The binder covers a mixed surface on methylmalonyl-CoA epimerase from Chloroflexota, where aromatic side chains on strands lie among proline-containing loops and helices, with acidic and basic groups close by. The binder is a nanobody (VHH) of 114 residues.

Target sequence: MGIEGLLKVGIAVKDLEEAKRLFGQVFGLASEGEDTYEPLSMRYSLSSLGNMLLELIQPTGPEGPIARFIKNHGEGLQHICFTVSDIEEVMKQLKQQGIEFVPESPFELDAAFGRAKFAFARPRAFNGVIVEFVEVVRPAA

Starting nanobody: QVQLQESGGGLVQAGGSLRLSCAASGSNLGTYFVGWYRQAPGKQREFVAISFGTSTSYAGSVKGRFTISRDNAKNTVYLQMNSLEPEDTAVYYCNVANVYDDYWGQGTQVTVSA

Predicted starting complex, target first:
């Protein structure tokens, strides 16, 4: 089994507070959670939209993939994230088609939505779009 | 633009220990996945261990025996390998990657004799 659904869409922005006000005013999408994720040098805001999340993401410094995206492309859609039922099998099938991942094996961590495994497909495989895959191993209580 | 140099491999008897090092130059490791992979003769490269931020993950075959660590001030990644077994024999590669970059060292040979 492959893709189960669209979990989130990530939008790279230069000013998180300005973006939060805009999306809140225009679409009624209030921030439901914010945090800083130091390993990627990013600060983000999450809003629920149906059964998926909208993630607004600001870099916290000149390094990391969000800062690099904005430098090369400006603000915009930076990644999409799919939920999958068996990330190892999905990655095996996609690797056979020549798709590259980072990390090459899924990384497991605790996220807001539960214990999860994840990996990113490199953007050259998908017309410049970073595609994230997530398997939720143990949902949040 | 990141250059990686592994060291610490060698010949060791089963039950022994080795510590691998991977020194990085050219860029700060702080926003990268850093990890170790290995390749035995005639086999595909396989995952060993990975570190990202303060989190780590291990292949099931090495969990409890191997420990990945990093020293961001020294820009260096380590793999402590304890209770080595002959099936751990392989060339071990250091990897530093994010969605845009993918850097590999040239590898260091680990040979575990029975």

Residues are numbered sequentially along each chain, with no antibody numbering scheme. All structures here are modeled, and every effect on binding is an estimate that has not been tested by experiment. Each design is made from the best one so far, called the incumbent.

## Design 1: swaps across the CDRs

The variant with G30->R, F33->W, S57->Q and N98->D is predicted to bind more avidly than the starting nanobody. In CDR1, where glycine only grazed target P39, R30 forms a salt bridge with target E63 and hydrogen bonds to S41 and the backbone of E38 and P39. Binder W33 covers much the same hydrophobic patch as the phenylalanine did.

In CDR2, Q57 adds hydrogen bonds to the target backbone at P106 and E108, and in CDR3, D98 adds a salt bridge to target R68. Longer reach and complementary charges plausibly help, though no swap can be credited alone. All four carry forward.

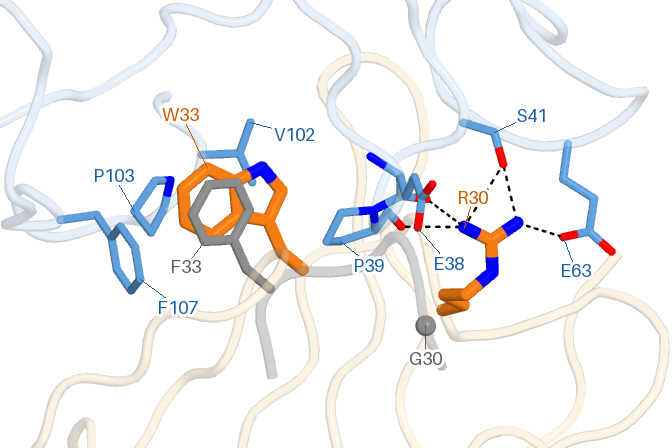
F33->W and G30->R, with old side chains in gray, new ones in orange, and target residues including P39, E63, V102 and F107 in blue. Each close-up shows one of several predicted models, with close polar atoms joined by dashes; the description keeps to bonds found in a majority of the models.

## Design 2: position 32

Set against the incumbent, Y32->W is expected to match it. Either ring at this CDR1 position rests against target R68, so the larger one finds no new partner, while binder W33 loses touch with target F120. Tyrosine stays.

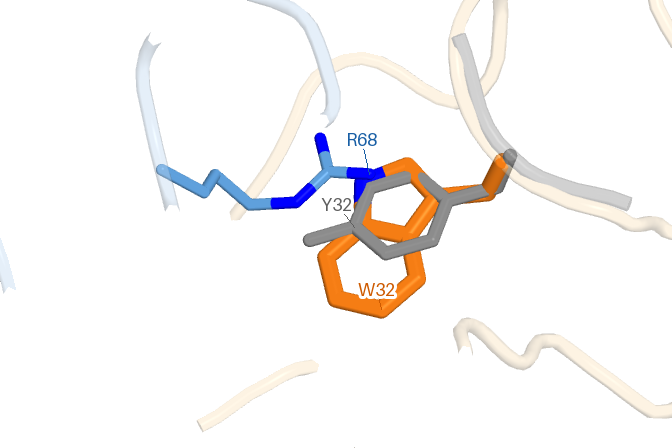
Y32->W beside target R68.

## Design 3: position 53

For G53->F, predicted binding is lower. The new CDR2 ring lies against target Y37 and P39, which glycine hardly reached. However, binder I50 and S55 come away from target F107, and binder Q57 loses its hydrogen bond to target E108. Fitting the ring may displace the rest of the loop, and the swap is dropped.

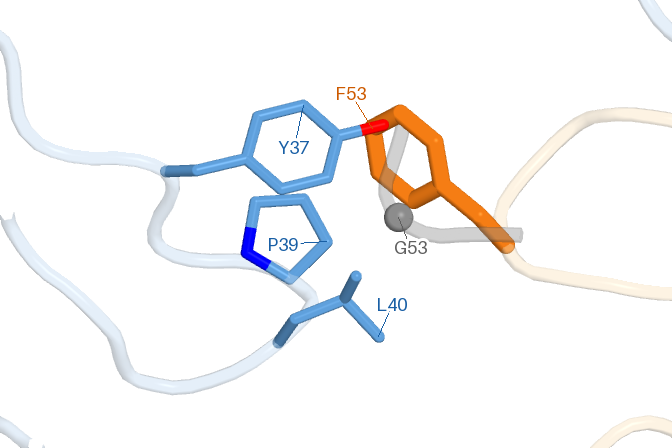
G53->F with target Y37, P39 and L40.

## Design 4: positions 28 and 29

With N28->S and L29->I, the binder is computed to bind more strongly than the incumbent. Binder S28 gives up the asparagine's hydrogen bond to target E63 and now only brushes that residue, while position 29 has no lasting target contact before or after. The contacts do not explain the gain. Both swaps join the incumbent.

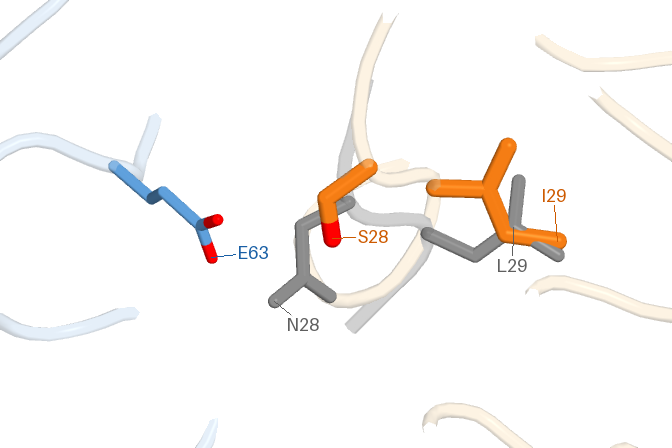
N28->S and L29->I near target E63.

## Design 5: positions 53 and 98

The G53->L, D98->T variant shows poorer modeled binding. Binder L53 settles against target Y37, P39 and L40, but binder Q57 again loses its bond to target E108. Binder T98 keeps the backbone hydrogen bond to target R122 but, being neutral, forfeits the salt bridge to R68. Either the added bulk or the missing charge could be responsible, and neither swap is kept.

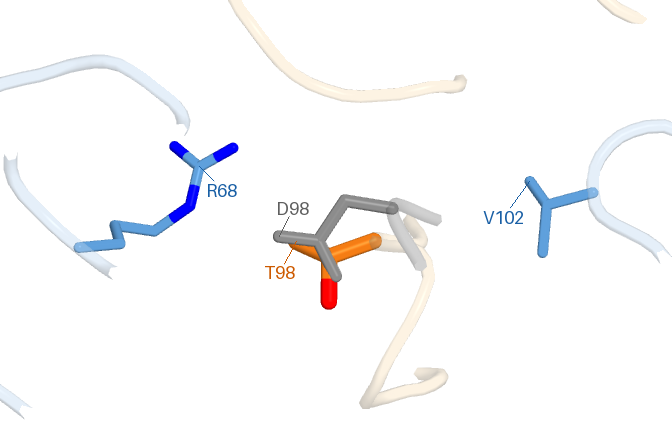
D98->T with target R68 and V102.

## Design 6: CDR1 and position 97

The variant with S28->R, R30->G, T31->I and A97->I is expected to bind far less avidly than the incumbent. Removing binder R30 erases its polar links to target E38, P39, S41 and E63, and binder I31 lacks the threonine's hydrogen bonds to target G64 and R68. Binder R28 does bond to target S41 and E63, and binder I97 meets target V102, but these gains apparently cannot replace the CDR1 network. The incumbent stands.

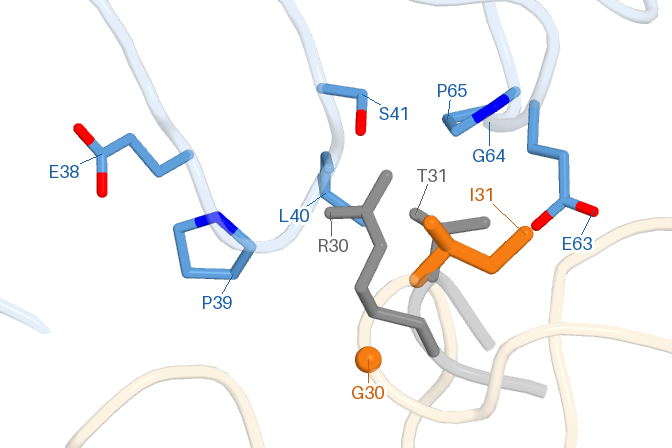
T31->I and R30->G with target E38 to S41 and E63 to P65.

## Design 7: position 102

D102->N is predicted to draw level with the incumbent. The amide still lies against target R122 but gives up the aspartate's salt bridge, which suggests that this charge pair contributes little overall. Elsewhere, binder V99 gains contact with target V102 and binder T31 loses some hydrogen bonding. Aspartate is retained.

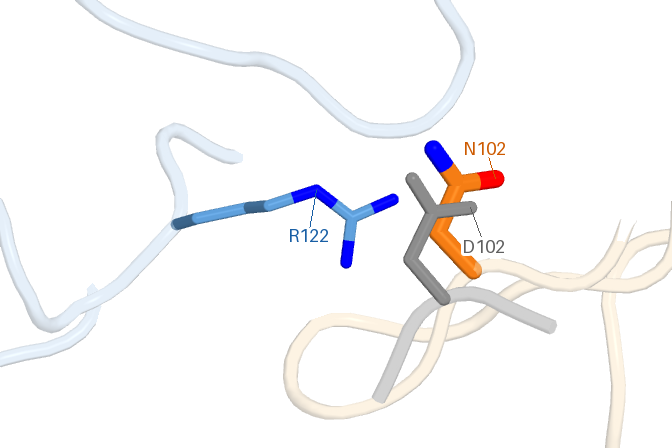
D102->N beside target R122.

## Design 8: positions 31 and 55

For T31->L with S55->M, computed binding is much lower. Binder L31 touches target S41 and E63 but makes no hydrogen bonds to G64 or R68, and its neighbor R30 loses its bonds to target E38, P39 and S41. Binder M55 rests on target F107 just as serine did. Disruption of CDR1 is the likelier cause, although the swaps are not separated. Both are discarded.

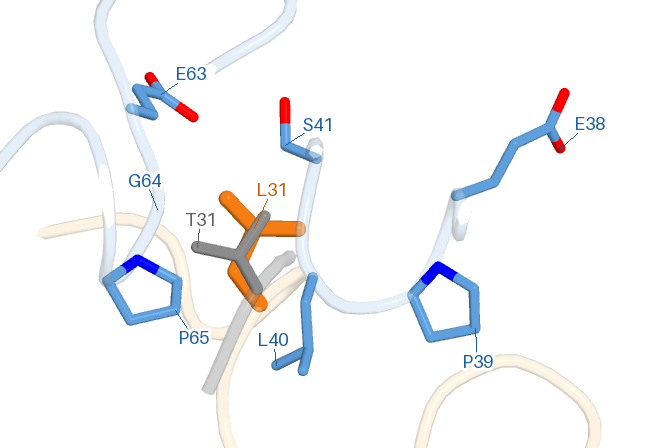
T31->L among target residues including L40, S41, E63 and G64.

## Design 9: positions 32 and 99

Carrying Y32->E and V99->T, the binder is modeled to bind more weakly than the incumbent. Binder E32 trades ring packing on target R68 for a salt bridge, while binder T31 loses hydrogen bonds to target G64 and R68. In CDR3, T99 stays near target I130 but leaves F120. A hydroxyl may suit that greasy spot poorly, or the glutamate may compete for the arginine. Neither swap carries forward.

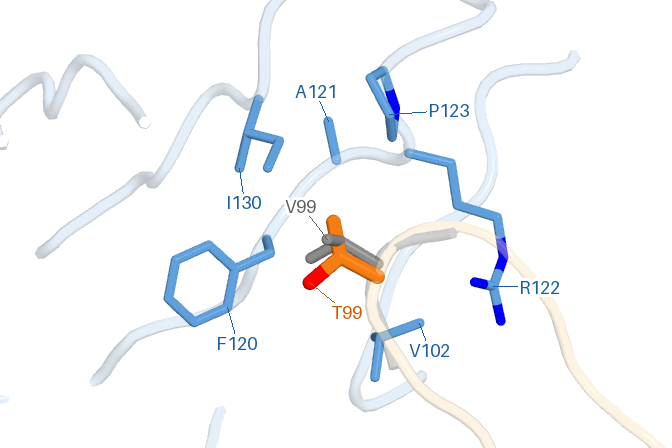
V99->T with target residues including F120, R122, P123 and I130.

## Design 10: position 52

The F52->Y variant shows better predicted binding. The CDR2 ring sits against target L40 and F107 as before, and its added hydroxyl has no evident target partner. The new hydrogen bond appears in another loop, between binder Y100 and target H73, so the benefit may be indirect. This design becomes the incumbent.

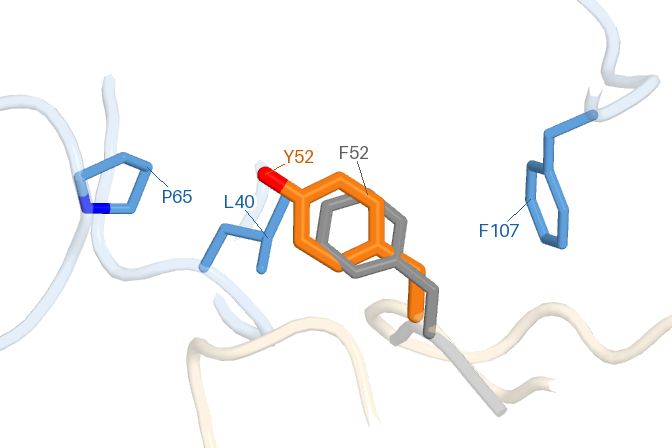
F52->Y with target L40, P65 and F107.

## Design 11: position 31

The T31->M variant is expected to bind less avidly than the incumbent. Methionine preserves the packing against target L40, E63 and G64 but loses the hydrogen bonds to G64 and R68. Nearby, binder Y32 parts from target R68, and binder Y52 from target F107. As a lone swap, it suggests that nonpolar contact cannot stand in for a small side chain with a hydroxyl. Threonine stays.

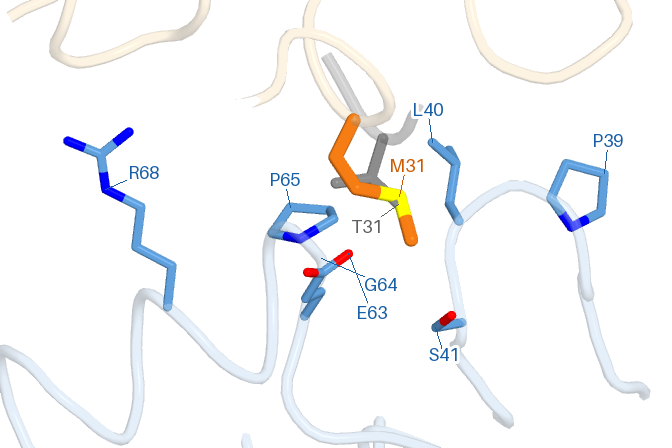
T31->M with target residues including L40, E63, G64 and R68.

## Design 12: CDR1 and position 53

The set S28->R, R30->N, W33->L and G53->D is predicted to underperform the incumbent. Binder N30, shorter and uncharged, makes none of the arginine's polar links. Binder L33 keeps target V102 and P103 but no longer reaches the rings of F107 and F118. Binder D53 gains a hydrogen bond to target Y37, and binder R28 leans on target E63, seemingly too little to compensate. None is adopted.

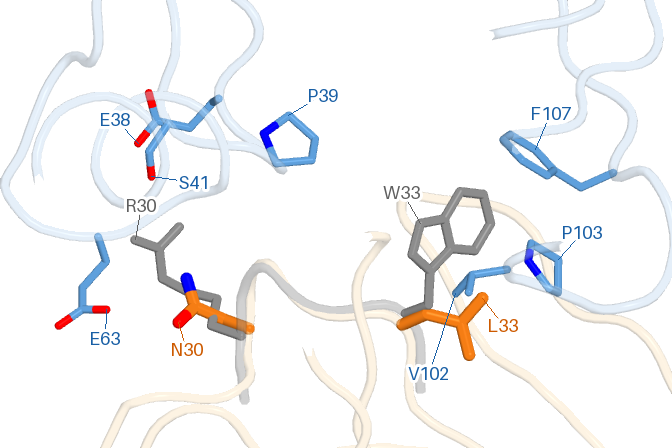
W33->L and R30->N with target residues including P39, E63, V102 and F107.

## Design 13: positions 28 and 31

For S28->N with T31->V, modeled binding is lower. Valine has nearly the shape of threonine and still meets target L40 and G64, but the hydrogen bonds to G64 and R68 disappear, again pointing to the hydroxyl. Binder N28 regains contact with target E63, yet it also reverses part of design 4 and may share the blame. The incumbent is unchanged.

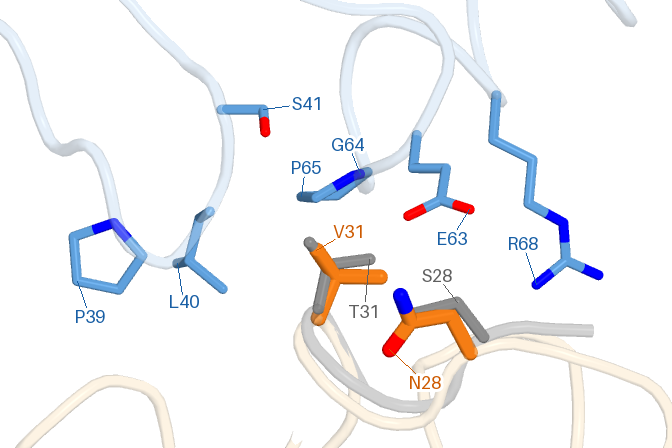
T31->V and S28->N with target residues including L40, E63, G64 and R68.

## Design 14: position 100

With Y100->G, the binder is computed to bind far more weakly than the incumbent. The CDR3 tyrosine hydrogen bonds to target H73 and nestles against H73, P123 and I130, whereas glycine scarcely reaches P123. Some CDR1 and CDR2 contacts lapse too. The ring probably anchors this loop, and glycine may also make it more flexible. Tyrosine is kept.

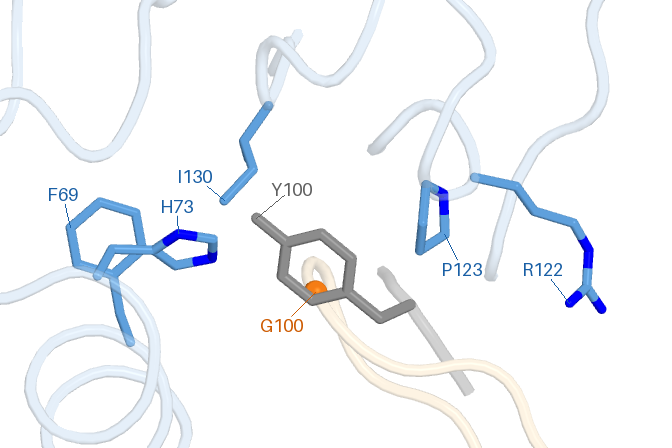
Y100->G with target F69, H73, R122, P123 and I130.

## Design 15: position 55

The S55->A variant shows essentially unchanged predicted binding. Alanine touches target F107 as serine does, and no other contact shifts, so this CDR2 hydroxyl appears dispensable. The incumbent keeps its serine.

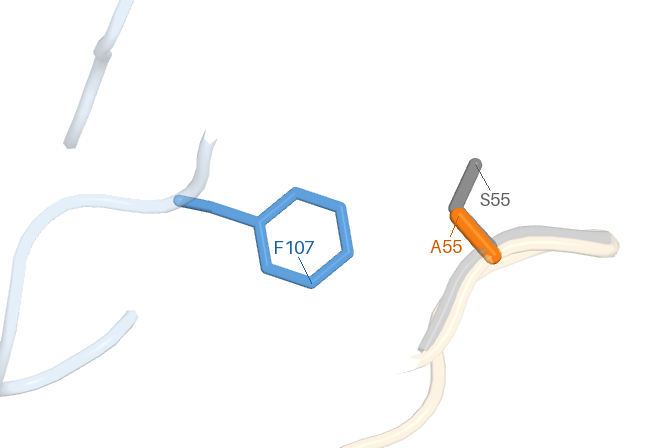
S55->A beside target F107.

## Design 16: positions 56 and 57

The T56->R, Q57->Y variant is expected to bind less avidly than the incumbent. Binder position 56 goes from skimming target F107 to having no stable partner. Binder Y57 lies against target F107 and E108 but loses the glutamine's hydrogen bonds to the backbone of P106 and E108. An amide, with its separate donor and acceptor, may suit that exposed backbone better than a ring. Both swaps are dropped.

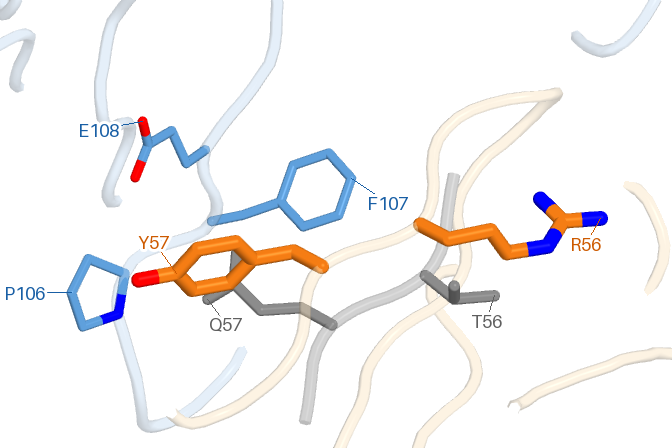
Q57->Y and T56->R with target P106, F107 and E108.

## Design 17: CDR2 and position 100

Together, Y52->D, S55->Y, T56->E and Y100->R are predicted to fall far short of the incumbent. Binder D52 hydrogen bonds to target Y37 but abandons L40 and F107. Binder Y55 shifts from target F107 to E108 and L109, and binder E56 finds no steady partner. Binder R100 keeps target P123 and I130 and adds F69 and the G128 backbone, but loses H73. Putting charges where rings met nonpolar surface is a plausible cost, though no swap is isolated. The incumbent stands.

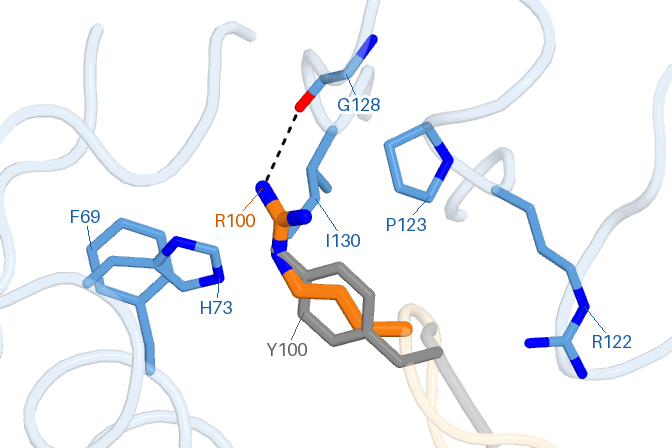
Y100->R with target residues including F69, H73, P123, G128 and I130.

## The resulting nanobody

The best overall is design 10, which carries N28->S, L29->I, G30->R, F33->W, F52->Y, S57->Q and N98->D. It is predicted to bind far better than the start, and its interface is modeled with confidence.

Final sequence: QVQLQESGGGLVQAGGSLRLSCAASGSSIRTYWVGWYRQAPGKQREFVAISYGTSTQYAGSVKGRFTISRDNAKNTVYLQMNSLEPEDTAVYYCNVADVYDDYWGQGTQVTVSA

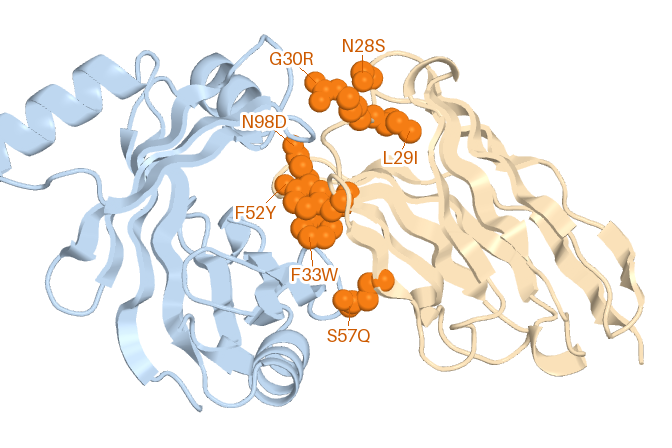
The whole final complex, with the target in pale blue, the binder in pale orange and side chains that differ from the start as orange spheres.

## What this target wants

In CDR1, the predictions favor a long, positive side chain at position 30 to reach target E63 and S41, and threonine at 31 to hydrogen bond with target G64 and R68. A large aromatic at binder position 33 spans target V102, P103, F107 and F118. Of these, only position 31 is tested alone. Binder S28 and I29 are favored as a pair, for no clear structural reason.

In CDR2, the models prefer tyrosine at 52 against target L40 and F107, glycine at 53, and glutamine at 57 facing the target backbone. In CDR3, the clearest preference is tyrosine at 100, against target H73, P123 and I130. Combined swaps also point to an acid at binder position 98 for target R68, and valine at 99 for target F120 and I130.

The binder swaps Y32->W, S55->A and D102->N are each tolerated without predicted gain. The predictions argue against nonpolar replacements at 31, added bulk at 53, and stripping the side chain from 30 or 100. New contacts are not enough to justify a swap here, since several designs that make them give up existing hydrogen bonds and aromatic packing and are predicted to bind worse.